The target is a putative secreted protein from Lysinibacillus.

Target sequence: MYFSKVPGKLEEAESAFENYIEAQGVSENNIKSKEFNKNYKFGGYDITVTYKDEPSSYVYEYFYNAKTKKINLIVLDDGRSINEGIKYPPIKE

Starting nanobody, numbered sequentially: QWQLVESGGGLVQAGGSLRLSCTASGRTDSIISMGWYRQTAGNEREWVAYIFVSGVARYADSVKGRFTISRDNAKNTVYLQMNSLKPEDTAVYYCAAQSKYFGRAKNPRYIDSWGQGTPVTVSS

Predicted structure:
């Protein structure tokens, strides 16, 4: 497997994340924290985000899959997955 | 696996309006954004506008305030309403679709599918 011969997967994940939050209508000024963590299962990244305009217990987990080039979003409230009361909900495809 | 079909081009006087349509057919469940590029002879395709399936839209500076992109989710159709047309808007207009979040749709390398092109001529 040739790891050094492809574009950096962090760069891909950054680009995909920026495009996804643009589609959600996020102002980048509303990002409180953002952390990229490598995910070895599919060669992608998990992007953990908190927003200034959400409750402090809300954590947005963006899962970038480098094989499919897709993002899946799960929003956690104090560690529990939620589907309602979300300012930036997952984009339905 | 899916096709883009454009319509609405033609000849119009400066200051006039045209509305372009583009309908996506086939398996469209992978499309995340659709948009428009334009091209004049001897030049690269120039990005005009795109709209995500979420409804969020972006425009090139040269068309802001004059062009509006919109979408009809039920018909898998995007529209480009072009008002206050100028001779410099003369070009072949191409519908474009993107299926991956990697890369922004204003860079043509990230476009997965193109329409056939519809000519627009704006006469003075």
């Amino acid at each position: 497997m040739y790891f050094s011969k492809v574009p950096g997967k962090l760069e891909e994940a950054e680009s995909a994340f920026e495009n996804y939050i643009e589609a959600q209508g996020v102002s980048e000024n509303n990002i409180k924290s953002k952390e990229f963590n490598k995910n070895y299962k599919f060669g992608g990244y998990d992007i953990t985000v908190t927003y200034k305009d959400e409750p402090s217990s809300y954590v947005y987990e963006y899962f970038y899959n480098a094989k499919t080039k897709k993002i899946n979003l799960i929003v956690l409230d104090d560690g529990r997955s939620i589907n309602e009361g979300i300012k930036y909900p997952p984009i339905k495809e | 696996q899916w096709q883009l079909v454009e319509s609405g081009g033609g000849l119009v006087q400066a200051g006039g309006s045209l509305r372009l349509s583009c309908t996506a057919s086939g398996r469209t469940d992978s499309i995340i954004s659709m948009g428009w590029y334009r091209q004049t002879a001897g030049n690269e395709r120039e990005w005009v506008a795109y709209i995500f399936v979420s409804g969020v839209a972006r425009y090139a500076d040269s068309v802001k305030g004059r062009f509006t992109i919109s979408r009809d989710n039920a018909k898998n159709t995007v529209y480009l309403q072009m008002n206050s047309l100028k001779p410099e808007d003369t070009a072949v207009y191409y519908c474009a679709a993107q299926s991956k979040y990697f890369g922004r749709a204003k860079n043509p390398r990230y476009i997965d599918s193109w329409g056939q092109g519809t000519p627009v001529t704006v006469s003075s």

Every structure and binding outcome here was computed, and none was measured.

## Round 1: F52Y/G103M

The binder's F52, in CDR2, rested against target residues N19, E22 and A23, while the backbone of G103, in CDR3, hydrogen-bonded to target S15 and N19. F52Y/G103M was predicted to weaken binding sharply relative to the starting design, the first baseline. No reliable pose emerged. Either larger side chain may have crowded the target's helix.

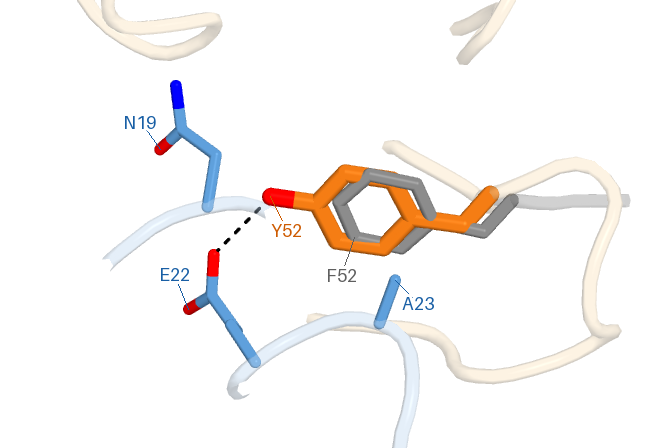
F52Y near target N19, E22 and A23, with the old side chain gray, the new one orange and target residues blue. Each close-up shows one of several predicted models, with close polar atoms joined by dashes; the description keeps to bonds found in a majority of the models.

## Round 2: K100D

K100D reversed the charge of a CDR3 lysine that lay against target K69. Predicted binding became much weaker, and the binder's placement was uncertain. Although aspartate could attract K69, it may have been too short to replace the packing of lysine's long hydrocarbon stem.

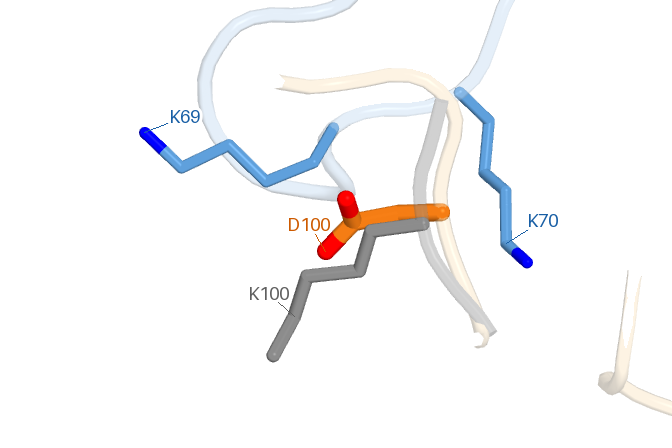
K100D beside target K69 and K70.

## Round 3: S54R/Y101R

In CDR2, S54 hydrogen-bonded to the backbone of target A23. In CDR3, Y101 nestled among target A16, N19, Y20 and I91, its backbone bonding to N19. Two arginines here were predicted to weaken binding severely, leaving no trustworthy pose. Charge probably suited this largely nonpolar patch poorly, though neither edit was tested alone.

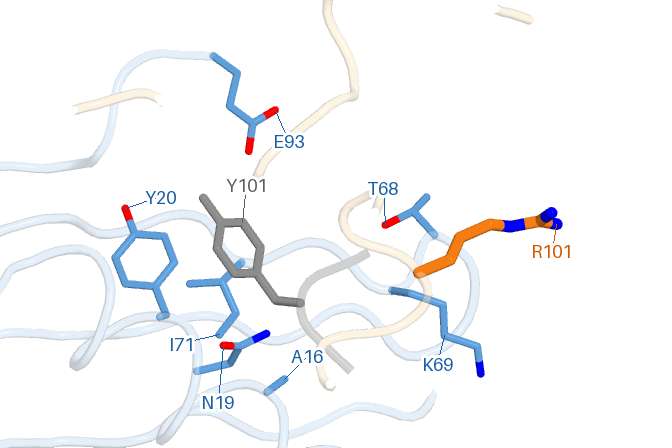
Y101R overlaid on the baseline pose, near target A16, N19 and Y20.

## Round 4: F52V/F102D

This pair removed two binder rings: F52, over target N19, E22 and A23, and CDR3's F102, against target E12 and S15. Modelled binding weakened greatly, with no convincing complex. Valine may have left a gap, or aspartate may have been repelled by E12.

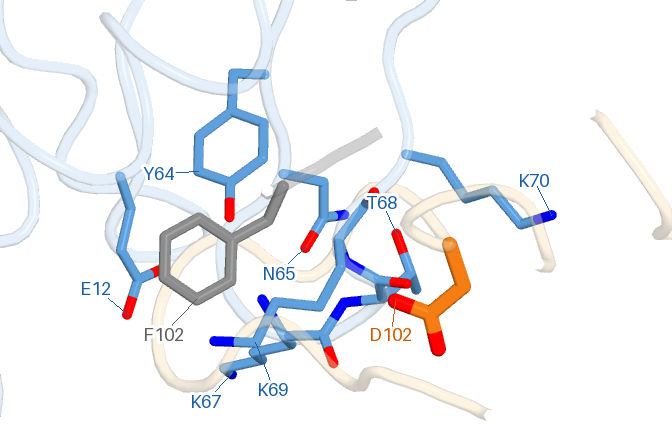
F102D overlaid on the baseline pose, with target residues including E12, Y64 and K69.

## Round 5: Y50F

Y50F removed only the hydroxyl of a CDR2 tyrosine that hydrogen-bonded to target E22. That was enough to weaken predicted binding drastically. The variant had no dependable pose, but since the ring remained, the lost bond to the glutamate was the likely cause.

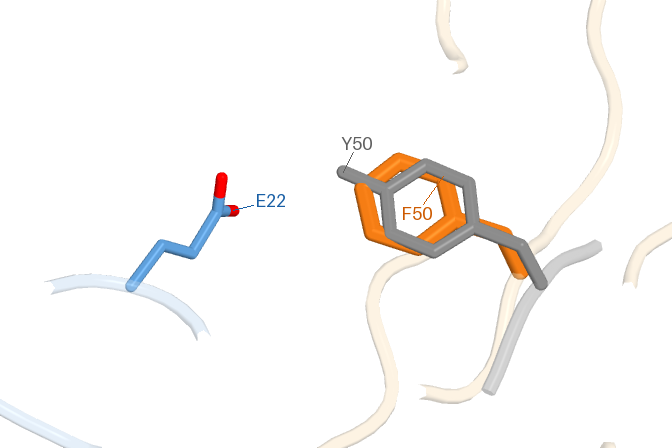
Y50F next to target E22.

## Round 6: Y50R

Y50R replaced the same hydrogen-bond donor to target E22 with a positive side chain. It was predicted to weaken binding, though less than phenylalanine had. The pose was too uncertain to establish a salt bridge. Attraction to E22 may have partly compensated for losing tyrosine's well-placed hydroxyl.

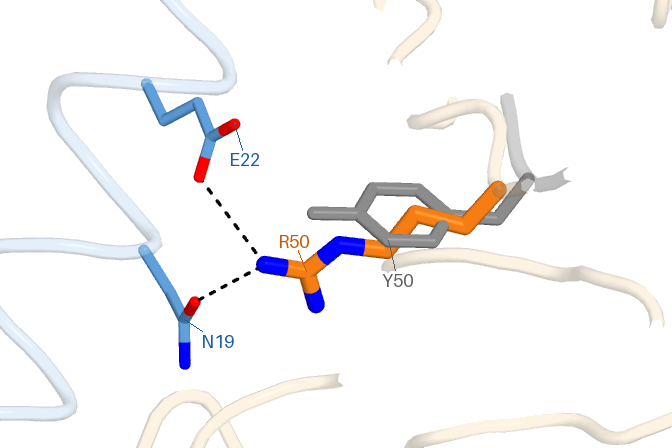
Y50R with target N19 and E22.

## Round 7: R58N/F102H

CDR2's R58 lay along target E22 and formed a salt bridge with it, while binder F102 touched target E12 and S15. Together, R58N/F102H weakened computed binding by a wide margin and gave no clear pose. Neutral asparagine could not keep the salt bridge, a plausible cause, although histidine may have contributed.

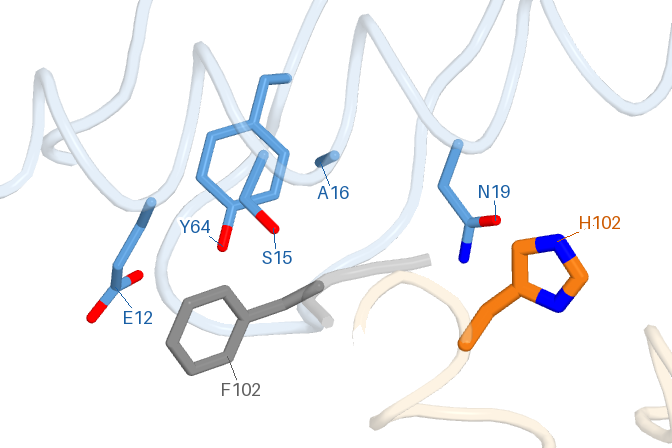
F102H overlaid on the baseline pose, near target E12, S15, A16 and N19.

## Round 8: Q98H

Q98H put a ring in place of a CDR3 glutamine that only grazed target N19. Binding was predicted to weaken greatly, and the binder could not be placed reliably. So faint a contact did not explain so large a loss.

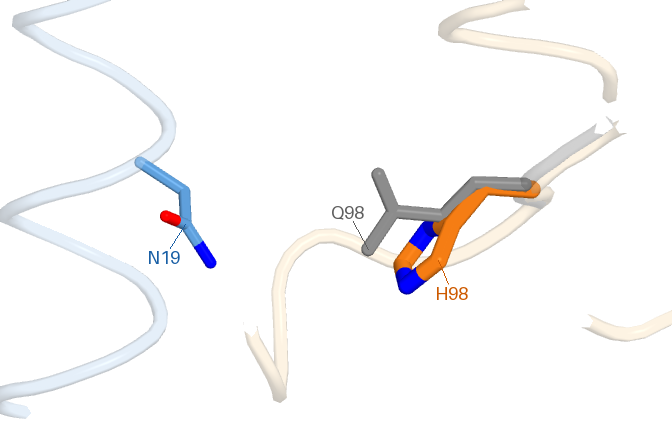
Q98H beside target N19.

## Round 9: S54T

S54T added a methyl group to the binder serine that bonded to the backbone of target A23. The edit was predicted to strengthen binding and entered the baseline.

T54 kept the hydrogen bond and also pressed against target A23 and I91, although binder S99 lost its backbone bond to target K70. Threonine probably helped by adding nonpolar contact while preserving the hydroxyl.

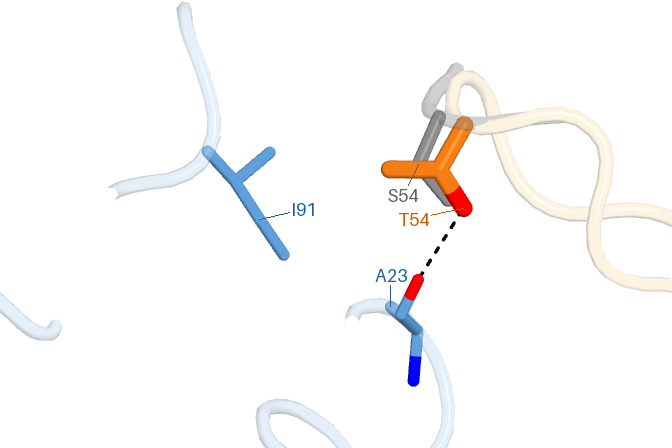
S54T with target A23 and I91.

## Round 10: V56T/Y101T

CDR2's V56 brushed target E22, A23 and G25. Binder Y101 now sat against target A16 and Y20, its backbone bonded to N19. With threonine at both positions, predicted binding weakened, so the baseline stayed.

T56 gained packing and a hydrogen bond at target A23. T101 kept the N19 bond, bonded to the backbone of target K69 and touched K70, but lost A16 and Y20. The new contacts may not have made up for the missing ring.

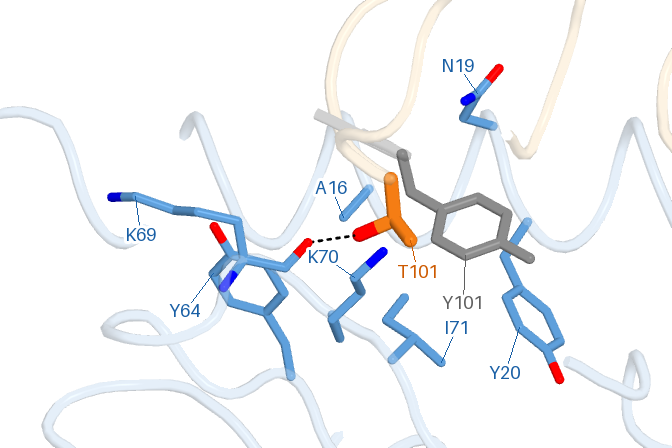
Y101T among target A16, N19, Y20, K69 and K70.

## Round 11: F52N/K100E

Binder F52 covered target N19, E22 and A23, and binder K100 leaned on target K69. F52N/K100E was predicted to weaken binding heavily, with no credible pose. Either the lost ring or another acid at position 100 could have been responsible.

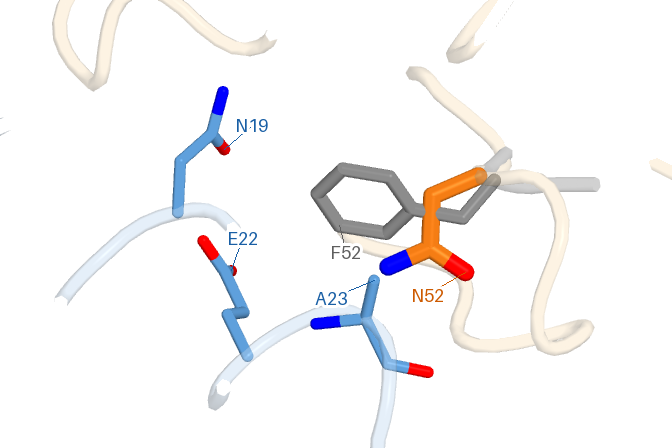
F52N overlaid on the baseline pose, near target N19, E22 and A23.

## Round 12: G103D

G103D gave a side chain to the binder glycine whose backbone bonded to target S15 and N19. The result was far weaker predicted binding and an unresolved pose. As with methionine earlier, there may have been no room so close to the helix, and target E18 could also have repelled the acid.

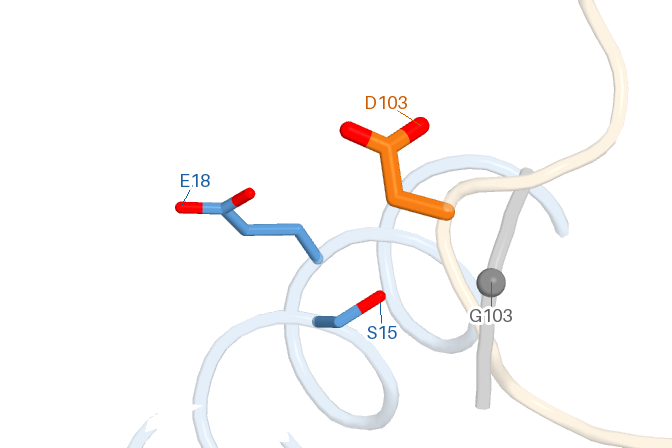
G103D near target S15 and E18.

## Round 13: F52T

F52T alone swapped the binder ring over target N19, E22 and A23 for a small polar group. Modelled binding weakened steeply, and no pose was reliable. This isolated position 52, suggesting that the helix needed a broad, flat surface against it.

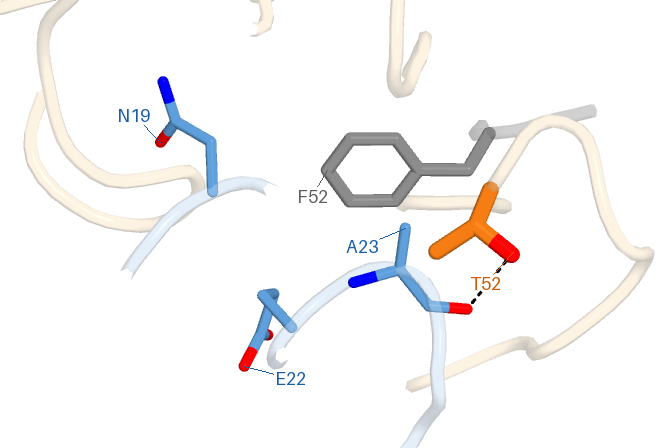
F52T with target N19, E22 and A23.

## Round 14: I32L

I32L shifted the branch point of a CDR1 side chain that skimmed target N19. It strengthened predicted binding and was carried forward.

L32 itself only brushed target N19 and I91. Elsewhere, the backbones of binder S30 and S99 gained hydrogen bonds to target K70, and binder Y101 made a backbone-to-backbone bond with target K69. The benefit was probably indirect, through how the loops settled.

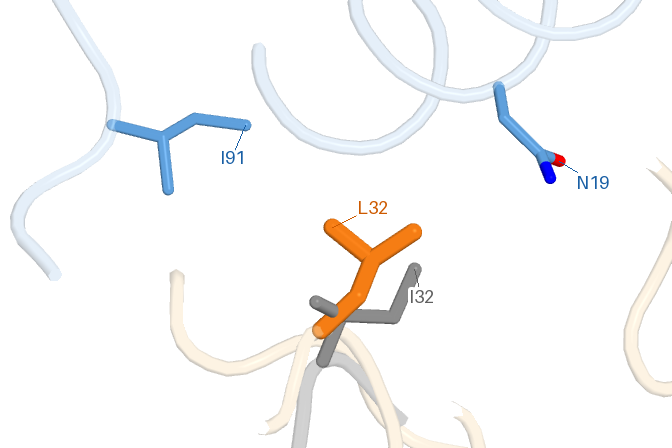
I32L near target N19 and I91.

## Round 15: L32F/A105P

Binder L32 lightly touched target N19 and I91, while CDR3's A105 had no lasting target contact. L32F/A105P was predicted to strengthen binding, and both edits joined the baseline.

F32 packed against target N19 and A23, P105 grazed N19, and the backbone bonds from binder S30 and S99 to target K70 disappeared. The ring may have filled space, or proline may have stiffened CDR3; their effects could not be separated.

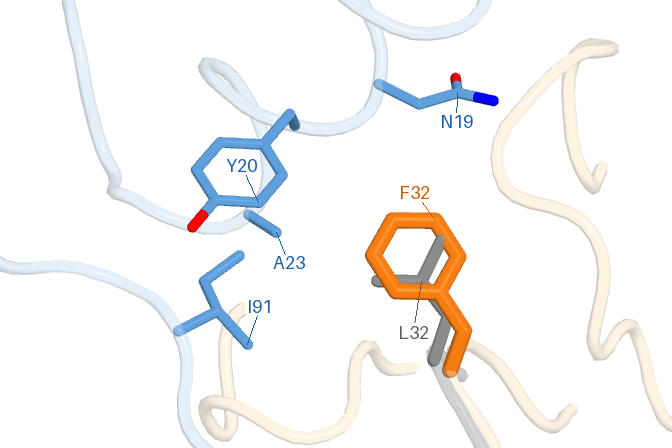
L32F among target N19, Y20, A23 and I91.

## Round 16: F32V/F102S

Binder F32 rested on target N19 and A23, and binder F102 on target E12, S15, A16 and K69. Shrinking both was predicted to strengthen binding, giving a new baseline.

V32 made no steady contact and S102 only skimmed the helix. Binder Y101 gained packing against target N19, A23 and I91, while giving up K70, I71 and its backbone bond to N19. Less bulk may have let the tyrosine settle better, but neither edit could be credited alone.

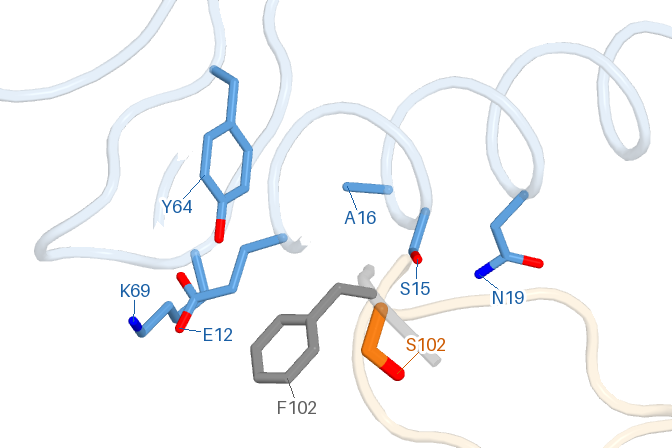
F102S near target E12, S15, A16, N19 and K69.

## Round 17: F52N/Q98S

Binder F52 now lay against target E22 and A23, and binder Q98 hydrogen-bonded to target N19. F52N/Q98S made predicted binding far weaker and was dropped. No pose was dependable, but asparagine lacked the ring's surface and serine was probably too short to reach N19.

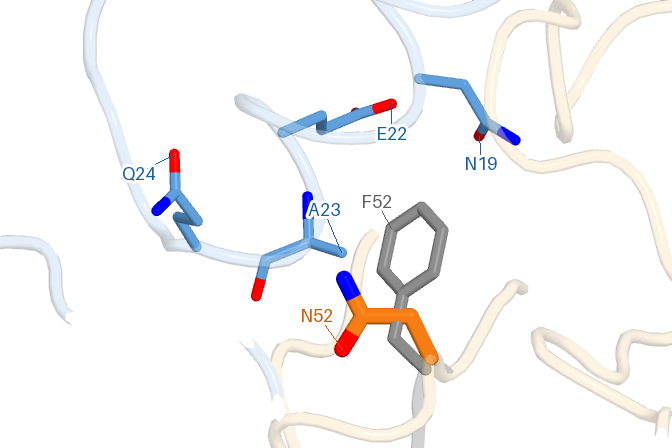
F52N overlaid on the baseline pose, near target N19, E22, A23 and Q24.

## What the predictions favor

The best design came from round 16. It carried I32V/S54T/F102S/A105P and was predicted to bind far more strongly than the start, in a confidently modelled pose.

Best sequence: QWQLVESGGGLVQAGGSLRLSCTASGRTDSIVSMGWYRQTAGNEREWVAYIFVTGVARYADSVKGRFTISRDNAKNTVYLQMNSLKPEDTAVYYCAAQSKYSGRPKNPRYIDSWGQGTPVTVSS

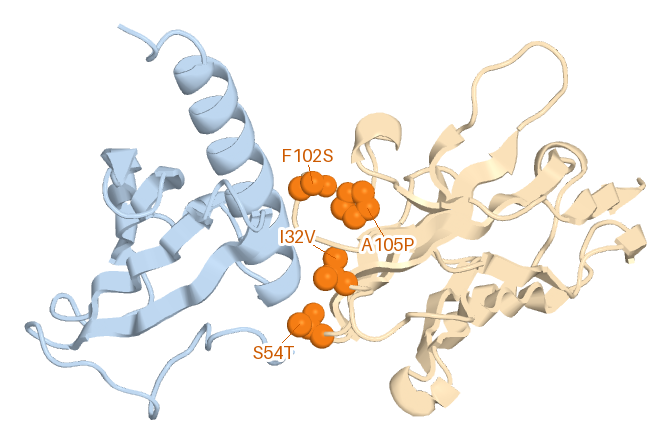
The final complex, with the target pale blue, the binder pale orange and side chains that differ from the start as orange spheres.

The predictions favor a binder that grips the target helix from E11 to A23. In CDR2, that means Y50's hydroxyl and R58's positive charge at target E22, F52's ring over target E22 and A23, and T54's hydroxyl and methyl by target A23 and I91.

In CDR3, they favor an aromatic Y101 against target N19, Y20, A23 and I91, with Q98 and the G103 backbone bonding to N19, and K100 lying along target K69. Binder R104 and R109 formed salt bridges with target E28 and E11, respectively, and binder Y110 bonded to target S15, though these positions were never varied.

Binder positions 32 and 102 can be small, at least together. The predictions argue against shrinking the binder's F52 or Y101, removing its hydrogen-bond donors to target E22, placing an acid at 100 or adding a side chain at 103.